A binder for this NUDIX domain-containing protein has to satisfy several kinds of chemistry on one surface. The site offers a β-strand with backbone groups open to hydrogen bonding, aromatic and aliphatic side chains that can be shielded from water, and charged groups that are costly to bury without a partner. The candidate is a 71-residue minibinder.

Target sequence: MTQIARLPAPSPGGDRHKAVGEDTVPTCTVSASLLVMHRLGRWLILRESAGRNRWRLPGGLAQAGECPRQAAARLAREEIGLDLPAFDLLLTSWISGDAGQPGQVVLLFSSRTINDDDLAAMTLQKPVVNSWCLGALDADLPVLPLLAEQLASMKIHGRGHYLEQQHPTAPRPALERTGSP

Starting binder: MKVVESNGEEVPVKTVSSPKNISAEKLAREVVGKSISDVNIFFEEDDDDPNVVDVEIHDSDGKVYKLRAVD

Structure prediction before any mutation:
Amino acid sequence: MTQIARLPAPSPGGDRHKAVGEDTVPTCTVSASLLVMHRLGRWLILRESAGRNRWRLPGGLAQAGECPRQAAARLAREEIGLDLPAFDLLLTSWISGDAGQPGQVVLLFSSRTINDDDLAAMTLQKPVVNSWCLGALDADLPVLPLLAEQLASMKIHGRGHYLEQQHPTAPRPALERTGSP
Amino acid sequence: MKVVESNGEEVPVKTVSSPKNISAEKLAREVVGKSISDVNIFFEEDDDDPNVVDVEIHDSDGKVYKLRAVD
Repeated sequence: MTQIARLPAPSPGGDRHKAVGEDTVPTCTVSASLLVMHRLGRWLILRESAGRNRWRLPGGLAQAGECPRQAAARLAREEIGLDLPAFDLLLTSWISGDAGQPGQVVLLFSSRTINDDDLAAMTLQKPVVNSWCLGALDADLPVLPLLAEQLASMKIHGRGHYLEQQHPTAPRPALERTGSP
Repeated sequence: MKVVESNGEEVPVKTVSSPKNISAEKLAREVVGKSISDVNIFFEEDDDDPNVVDVEIHDSDGKVYKLRAVD
């Protein structure tokens, strides 16, 4: 018996699943990063050589089949040669896409505290990473505005906060969004 | 290590014994005279020689100190 599609639109059974999913499901990228603190309350921030003045947290894009915790730990080992586990989820951010670009989900995890022995053991993945910073959250960190907002939001709202952001299209004002003490 | 402030005034070069043993707290205290909680410290490894590290310290007053750590 030959089953002919009974409905012009999605039908019960497998036909409906196969007909609908690809064209109606938006994609996004997932990134996972680590908030790594040096034992005296400083954050570890990296700069990409190819990224010029782009300062970011250790971590980056998750690969297919990789959960965000795995991505963060893998990239820490690859980029700076440290074993940095992803512990608690501190923040989730949605960064809207633009002009047909997909959005991005950003997950920030806590990690272990590092010390000067860890810094001495770092092996940088050049040419990807050649610089790092130990900086305060409350000072003028040279990070991108989106990351600065994430860090400020986490300080205010605590763990597990959800933030929605958009890429800036105009020069950022001289004053920080959250203000300094 | 050579320290240069952002206002163009050069300060004495201070050499650390090893770039891999840099103490962030010691740098803040001894170079800037401030707690590490009052500075941001930036490290850039030379592309060819990992034993050469440029260090830049930004204090809370907006001053910038530049140092070079070598062997």

All structures and outcomes described here are computed; none comes from experiment.

At the start, the binder's third strand runs alongside the target's, with binder I41, F43 and E45 forming backbone hydrogen bonds to target L134, W132 and N130, respectively. The preceding binder loop lies against target L40 and R42. Each trial mutates the best design so far and is compared with it.

## Trial 1

I36M + F43Q is predicted to weaken binding. Binder I36, in the loop, rests against target L40 and R42, while binder F43 covers target W132 and L134. The variant cannot be placed reliably. Polar glutamine is probably a poor cover for that hydrophobic patch, though the methionine may also contribute.

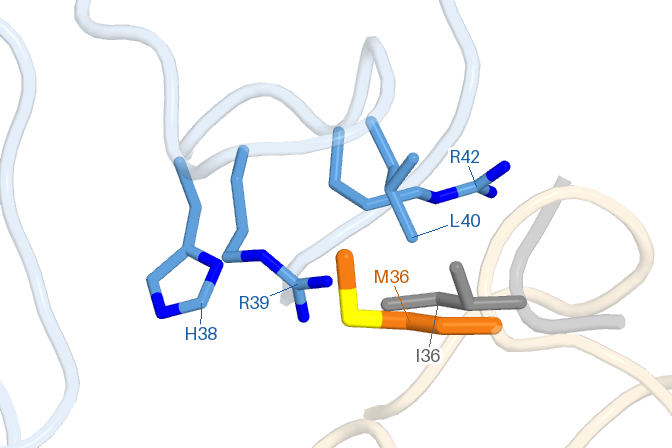
I36M near target H38, R39, L40 and R42, with the old side chain gray, the new one orange and target residues blue. Dashes in these pictures mark polar contacts in a single prediction; the description keeps to bonds found in a majority of the models.

## Trial 2

With I36T + I41V + F42Y + E44R, predicted affinity falls sharply. No dependable pose remains. Binder F42 normally sits against target W55, C133 and P142, and binder E44 forms a salt bridge with target R47. Arginine would turn that attraction into repulsion, a plausible cause among four simultaneous changes.

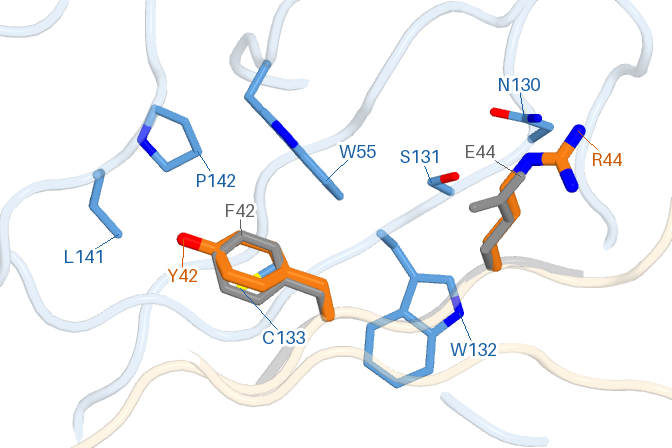
F42Y and E44R with target W55, N130, S131, C133 and P142.

## Trial 3

E25D + E45D is predicted to diminish binding greatly. Binder E25, in the first helix, only grazes target L40, but binder E45 lies along target L124 and K126 and pairs with the lysine's charge. Aspartate is one methylene shorter and may not reach as well, although the variant's placement is too uncertain to tell.

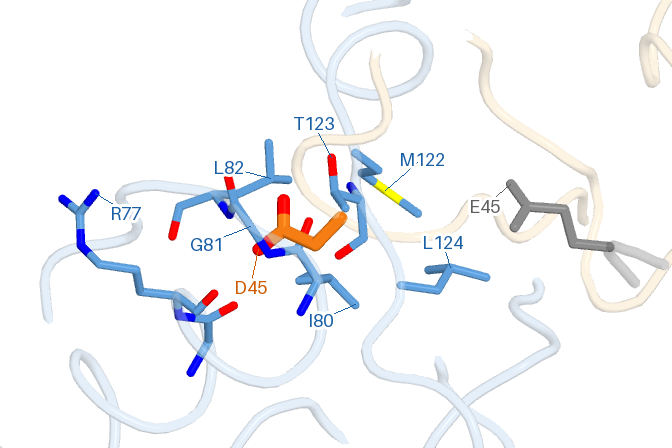
E45D, laid onto the earlier design's pose, with target R77, I80, M122 and L124.

## Trial 4

E45P alone lowers predicted affinity. Proline removes the carboxylate that pairs with target K126, and it lacks the amide hydrogen useful in strand pairing, here beside target N130. Either loss could explain why no convincing complex emerges.

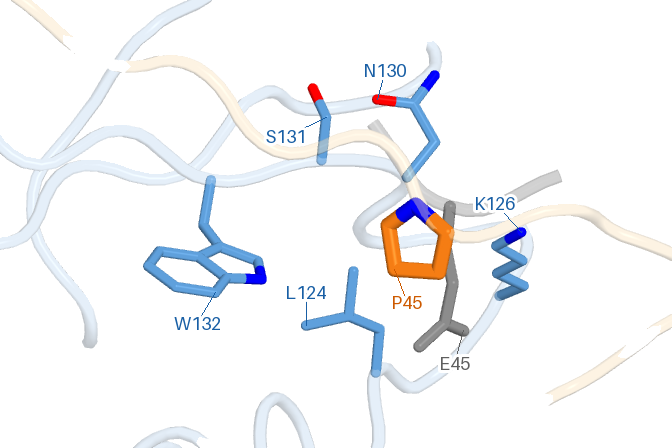
E45P with target L124, K126, N130 and W132.

## Trial 5

N21K is predicted to strengthen binding. The binder's loop asparagine only brushes target A120, and the lysine has no persistent partner, so the contacts do not explain the gain. This variant becomes the best design so far.

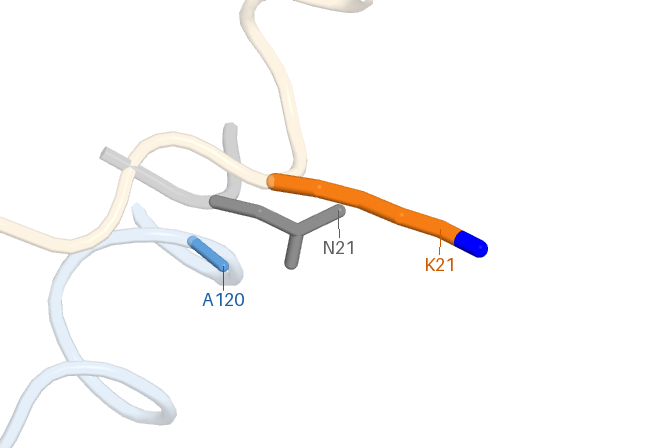
N21K beside target A120.

## Trial 6

Predicted affinity drops steeply with A24P + E25D. Both positions lie early in the binder's first helix, where the A24 backbone hydrogen-bonds to target D116 and E25 skims target R39, L40 and D116. Proline cannot donate such a bond, but with no reliable pose the cause stays open.

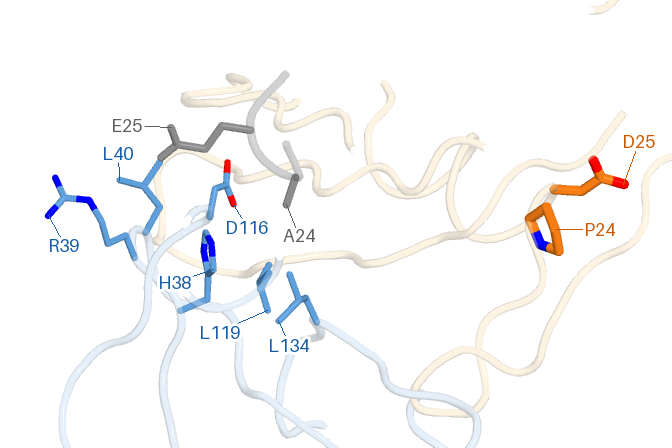
A24P and E25D, laid onto the earlier design's pose, with target H38, R39, D116 and L119.

## Trial 7

E25D + A69L is predicted to weaken binding severely. Binder E25 is marginal to the interface, and binder A69, in the fifth strand, has no lasting target contact. The variant's position is unresolved, and the contacts do not account for so large a loss.

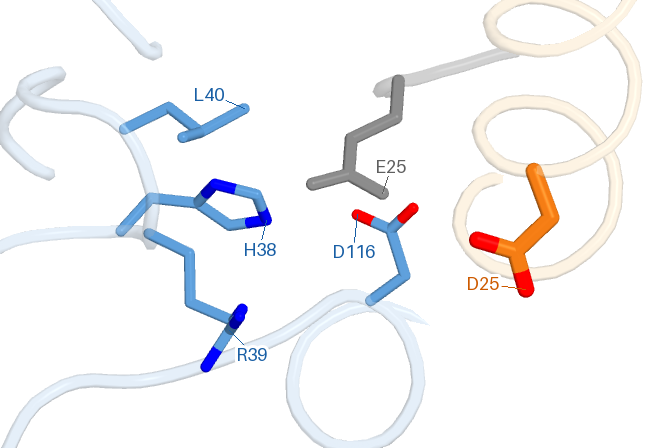
E25D, laid onto the earlier design's pose, with target H38, R39, L40 and D116.

## Trial 8

For S23A + F43Y, predicted affinity falls a long way. Binder Y43 keeps the phenylalanine's contacts with target W132 and L134, whereas alanine loses the hydrogen bond from binder S23 to target D116. Binder A24, I36 and S37 also lose contacts, while binder K21 and N40 gain some. The missing serine hydroxyl is a likely cause, but a penalty from tyrosine cannot be excluded.

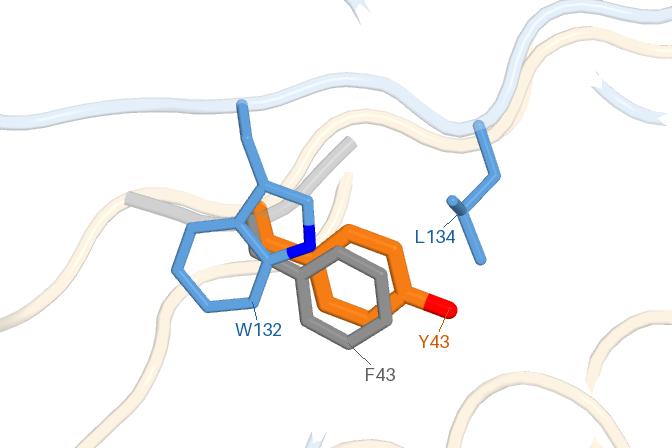
F43Y with target W132 and L134.

## Trial 9

E44A + D47R is predicted to diminish binding substantially. Alanine gives up the salt bridge to target R47, and the binder's new loop arginine adds positive charge near target K126. Both plausibly disfavor this basic region, though no trustworthy pose is available.

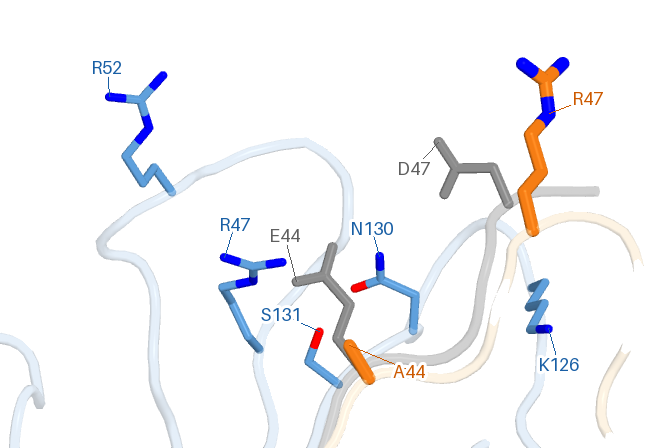
E44A and D47R with target R47, R52, K126 and S131.

## Trial 10

N40A + F42I + E44Q + D47N brings a large fall in predicted affinity. The binder loses two negative charges, the asparagine that hydrogen-bonds to the backbone of target A136, and the ring that meets target W55 and C133. The resulting complex is ill defined, and the losses cannot be separated.

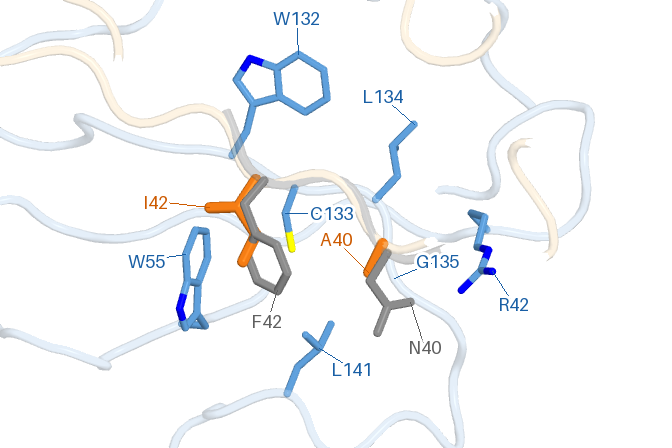
F42I and N40A with target R42, W55, C133 and G135.

## Trial 11

I22P + E25D + I36L + S60D is predicted to boost binding. Binder D25 now forms a salt bridge with target R39, despite lying near the like charge of target D116. Binder L36 touches target R39 and R42, where isoleucine touched L40 and R42. The binder's loop residues P22 and D60 make no steady contact, and its A24 loses the bond to target D116.

The salt bridge may help, but E25D also appears in three losing variants, so its effect probably depends on the accompanying mutations. All four are carried forward.

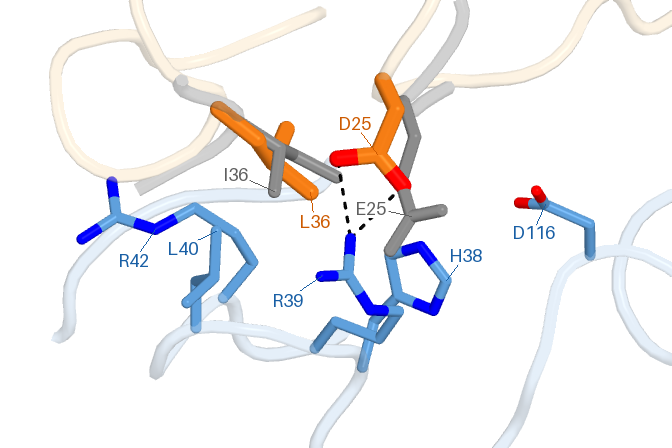
I36L and E25D with target R39, L40, R42 and D116.

## Trial 12

I41Y + F42N + F43L + E44R is predicted to weaken binding drastically. The middle of the binder's pairing strand loses both phenylalanines, and a positive charge replaces the partner of target R47. No credible pose is found, which suggests that backbone pairing needs suitable side chains to support it.

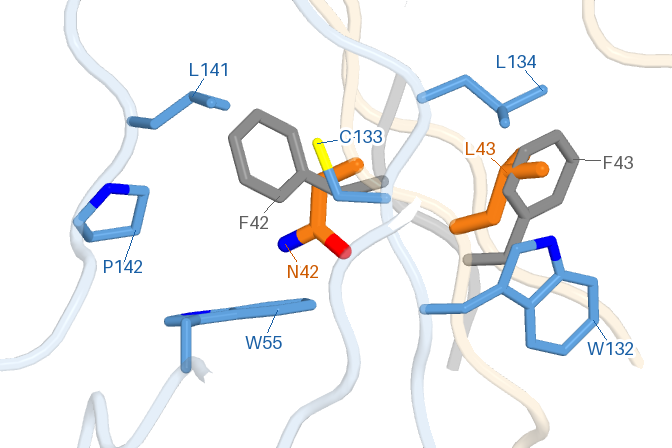
F42N and F43L, laid onto the earlier design's pose, with target W55, W132, L134 and P142.

## Trial 13

Predicted affinity falls with D25E + S37R + E44S + D47Y. Binder E25 keeps the salt bridge to target R39, and binder Y47 reaches target P127. Binder R37 retains the backbone bond to target R42 but leaves target L40, while binder S44 hydrogen-bonds to target S131 and cannot pair with target R47. Added contacts, including some from binder K21 and L36, apparently do not compensate for a less acidic binder facing a basic surface.

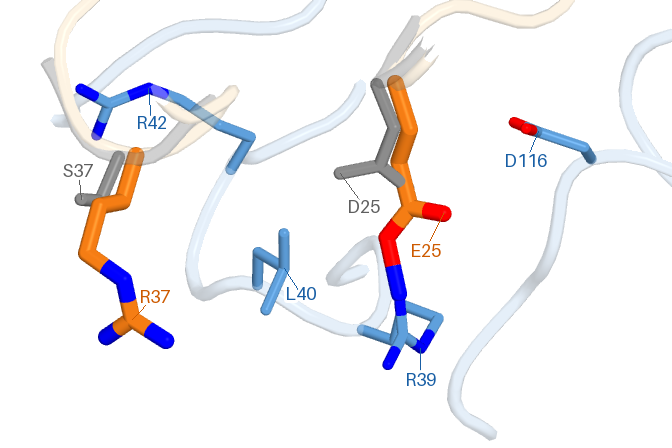
D25E and S37R with target R39, L40, R42 and D116.

## Trial 14

With A24P + V32A, predicted affinity rises. Binder A24 scarcely reaches the target, whereas proline nestles against target H38, L119 and L134. Binder position 32, in the same helix, stays out of contact. Proline suits the first turn of a helix and probably fills a hydrophobic recess here, although it is not tested alone.

Unlike in trial 6, the backbone bond to target D116 is already absent, which may explain the different outcome. Both mutations are kept.

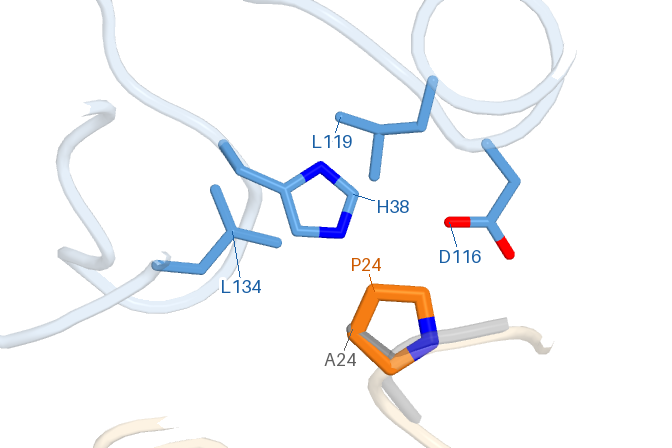
A24P with target H38, D116, L119 and L134.

## Trial 15

E9K leaves predicted affinity essentially unchanged. Neither side chain at this binder loop position engages the target, and binder K21 slips off target W132 at no evident cost. The mutation is not retained.

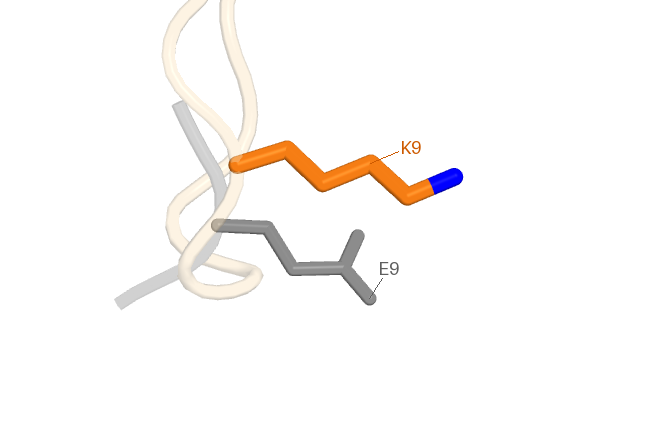
E9K, with no target residue close enough to draw.

## Trial 16

P24N + S37Y + E44Q + P50Y is predicted to diminish binding heavily. The binder loses the proline against target L119 and L134 and the charge opposite target R47, while gaining bulky loop tyrosines near target R42 and K126. Any of these could contribute, since the variant has no well-defined pose.

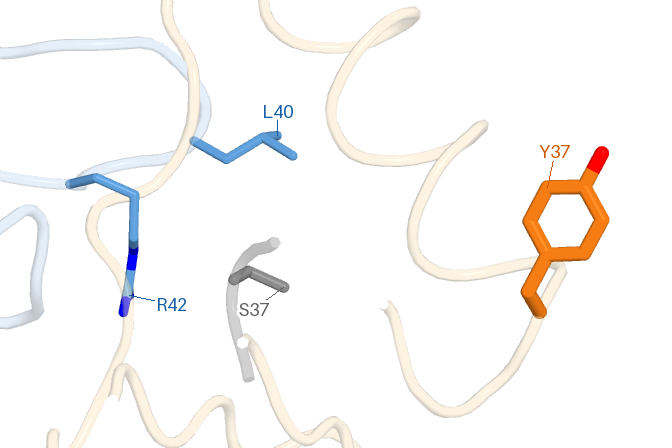
S37Y, laid onto the earlier design's pose, with target L40 and R42.

## Trial 17

S6E is predicted to leave binding about the same. This binder loop position has no stable target contact with either residue. Binder E44 gains contact with target S131 and binder F43 loses it with target L134, to little net effect. The best design so far stands.

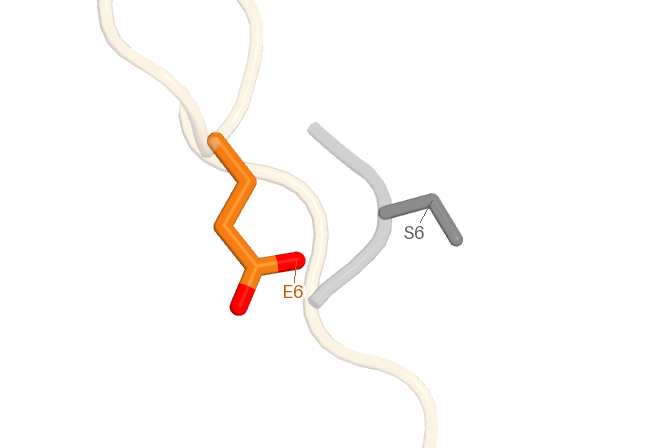
S6E, with the old binder laid onto the new pose and no target residue close enough to draw.

## What the target asks of a binder

The best design overall comes from trial 14 and carries N21K + I22P + A24P + E25D + V32A + I36L + S60D. It is predicted to bind far more strongly than the starting design, through a confidently modelled interface.

Final binder: MKVVESNGEEVPVKTVSSPKKPSPDKLAREVAGKSLSDVNIFFEEDDDDPNVVDVEIHDDDGKVYKLRAVD

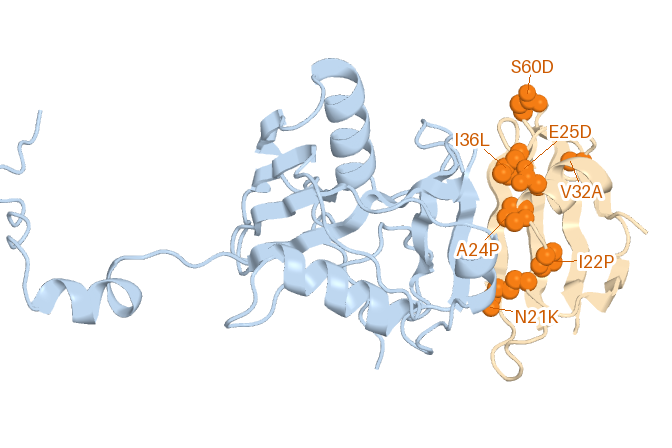
The final complex, with the target pale blue, the binder pale orange and side chains that differ from the start as orange spheres.

The predictions favor keeping binder residues 39–45 as a strand paired with the target's own. On it, binder N40 supplies a hydrogen bond to the backbone of target A136, F42 an aromatic ring for target W55, C133 and P142, and F43 another for target W132 and L134. Glutamates at binder positions 44 and 45 answer target R47 and K126. Every variant altering one of these five residues loses predicted affinity, though only position 45 is tested alone.

Beside the strand, the predictions favor a hydroxyl at binder position 23 for target D116, proline at 24 against target H38, L119 and L134, an acid at 25 for target R39, and an aliphatic residue at 36 against target R42. The proline and the aspartate succeed only in some combinations. Lysine is preferred to asparagine at binder position 21, for reasons that remain unclear, while positions 6 and 9 tolerate the charge changes tried.

The changes to avoid, on these predictions, are proline at binder position 45, replacement of the strand's phenylalanines, and removal or reversal of the negative charges facing the target's basic side chains.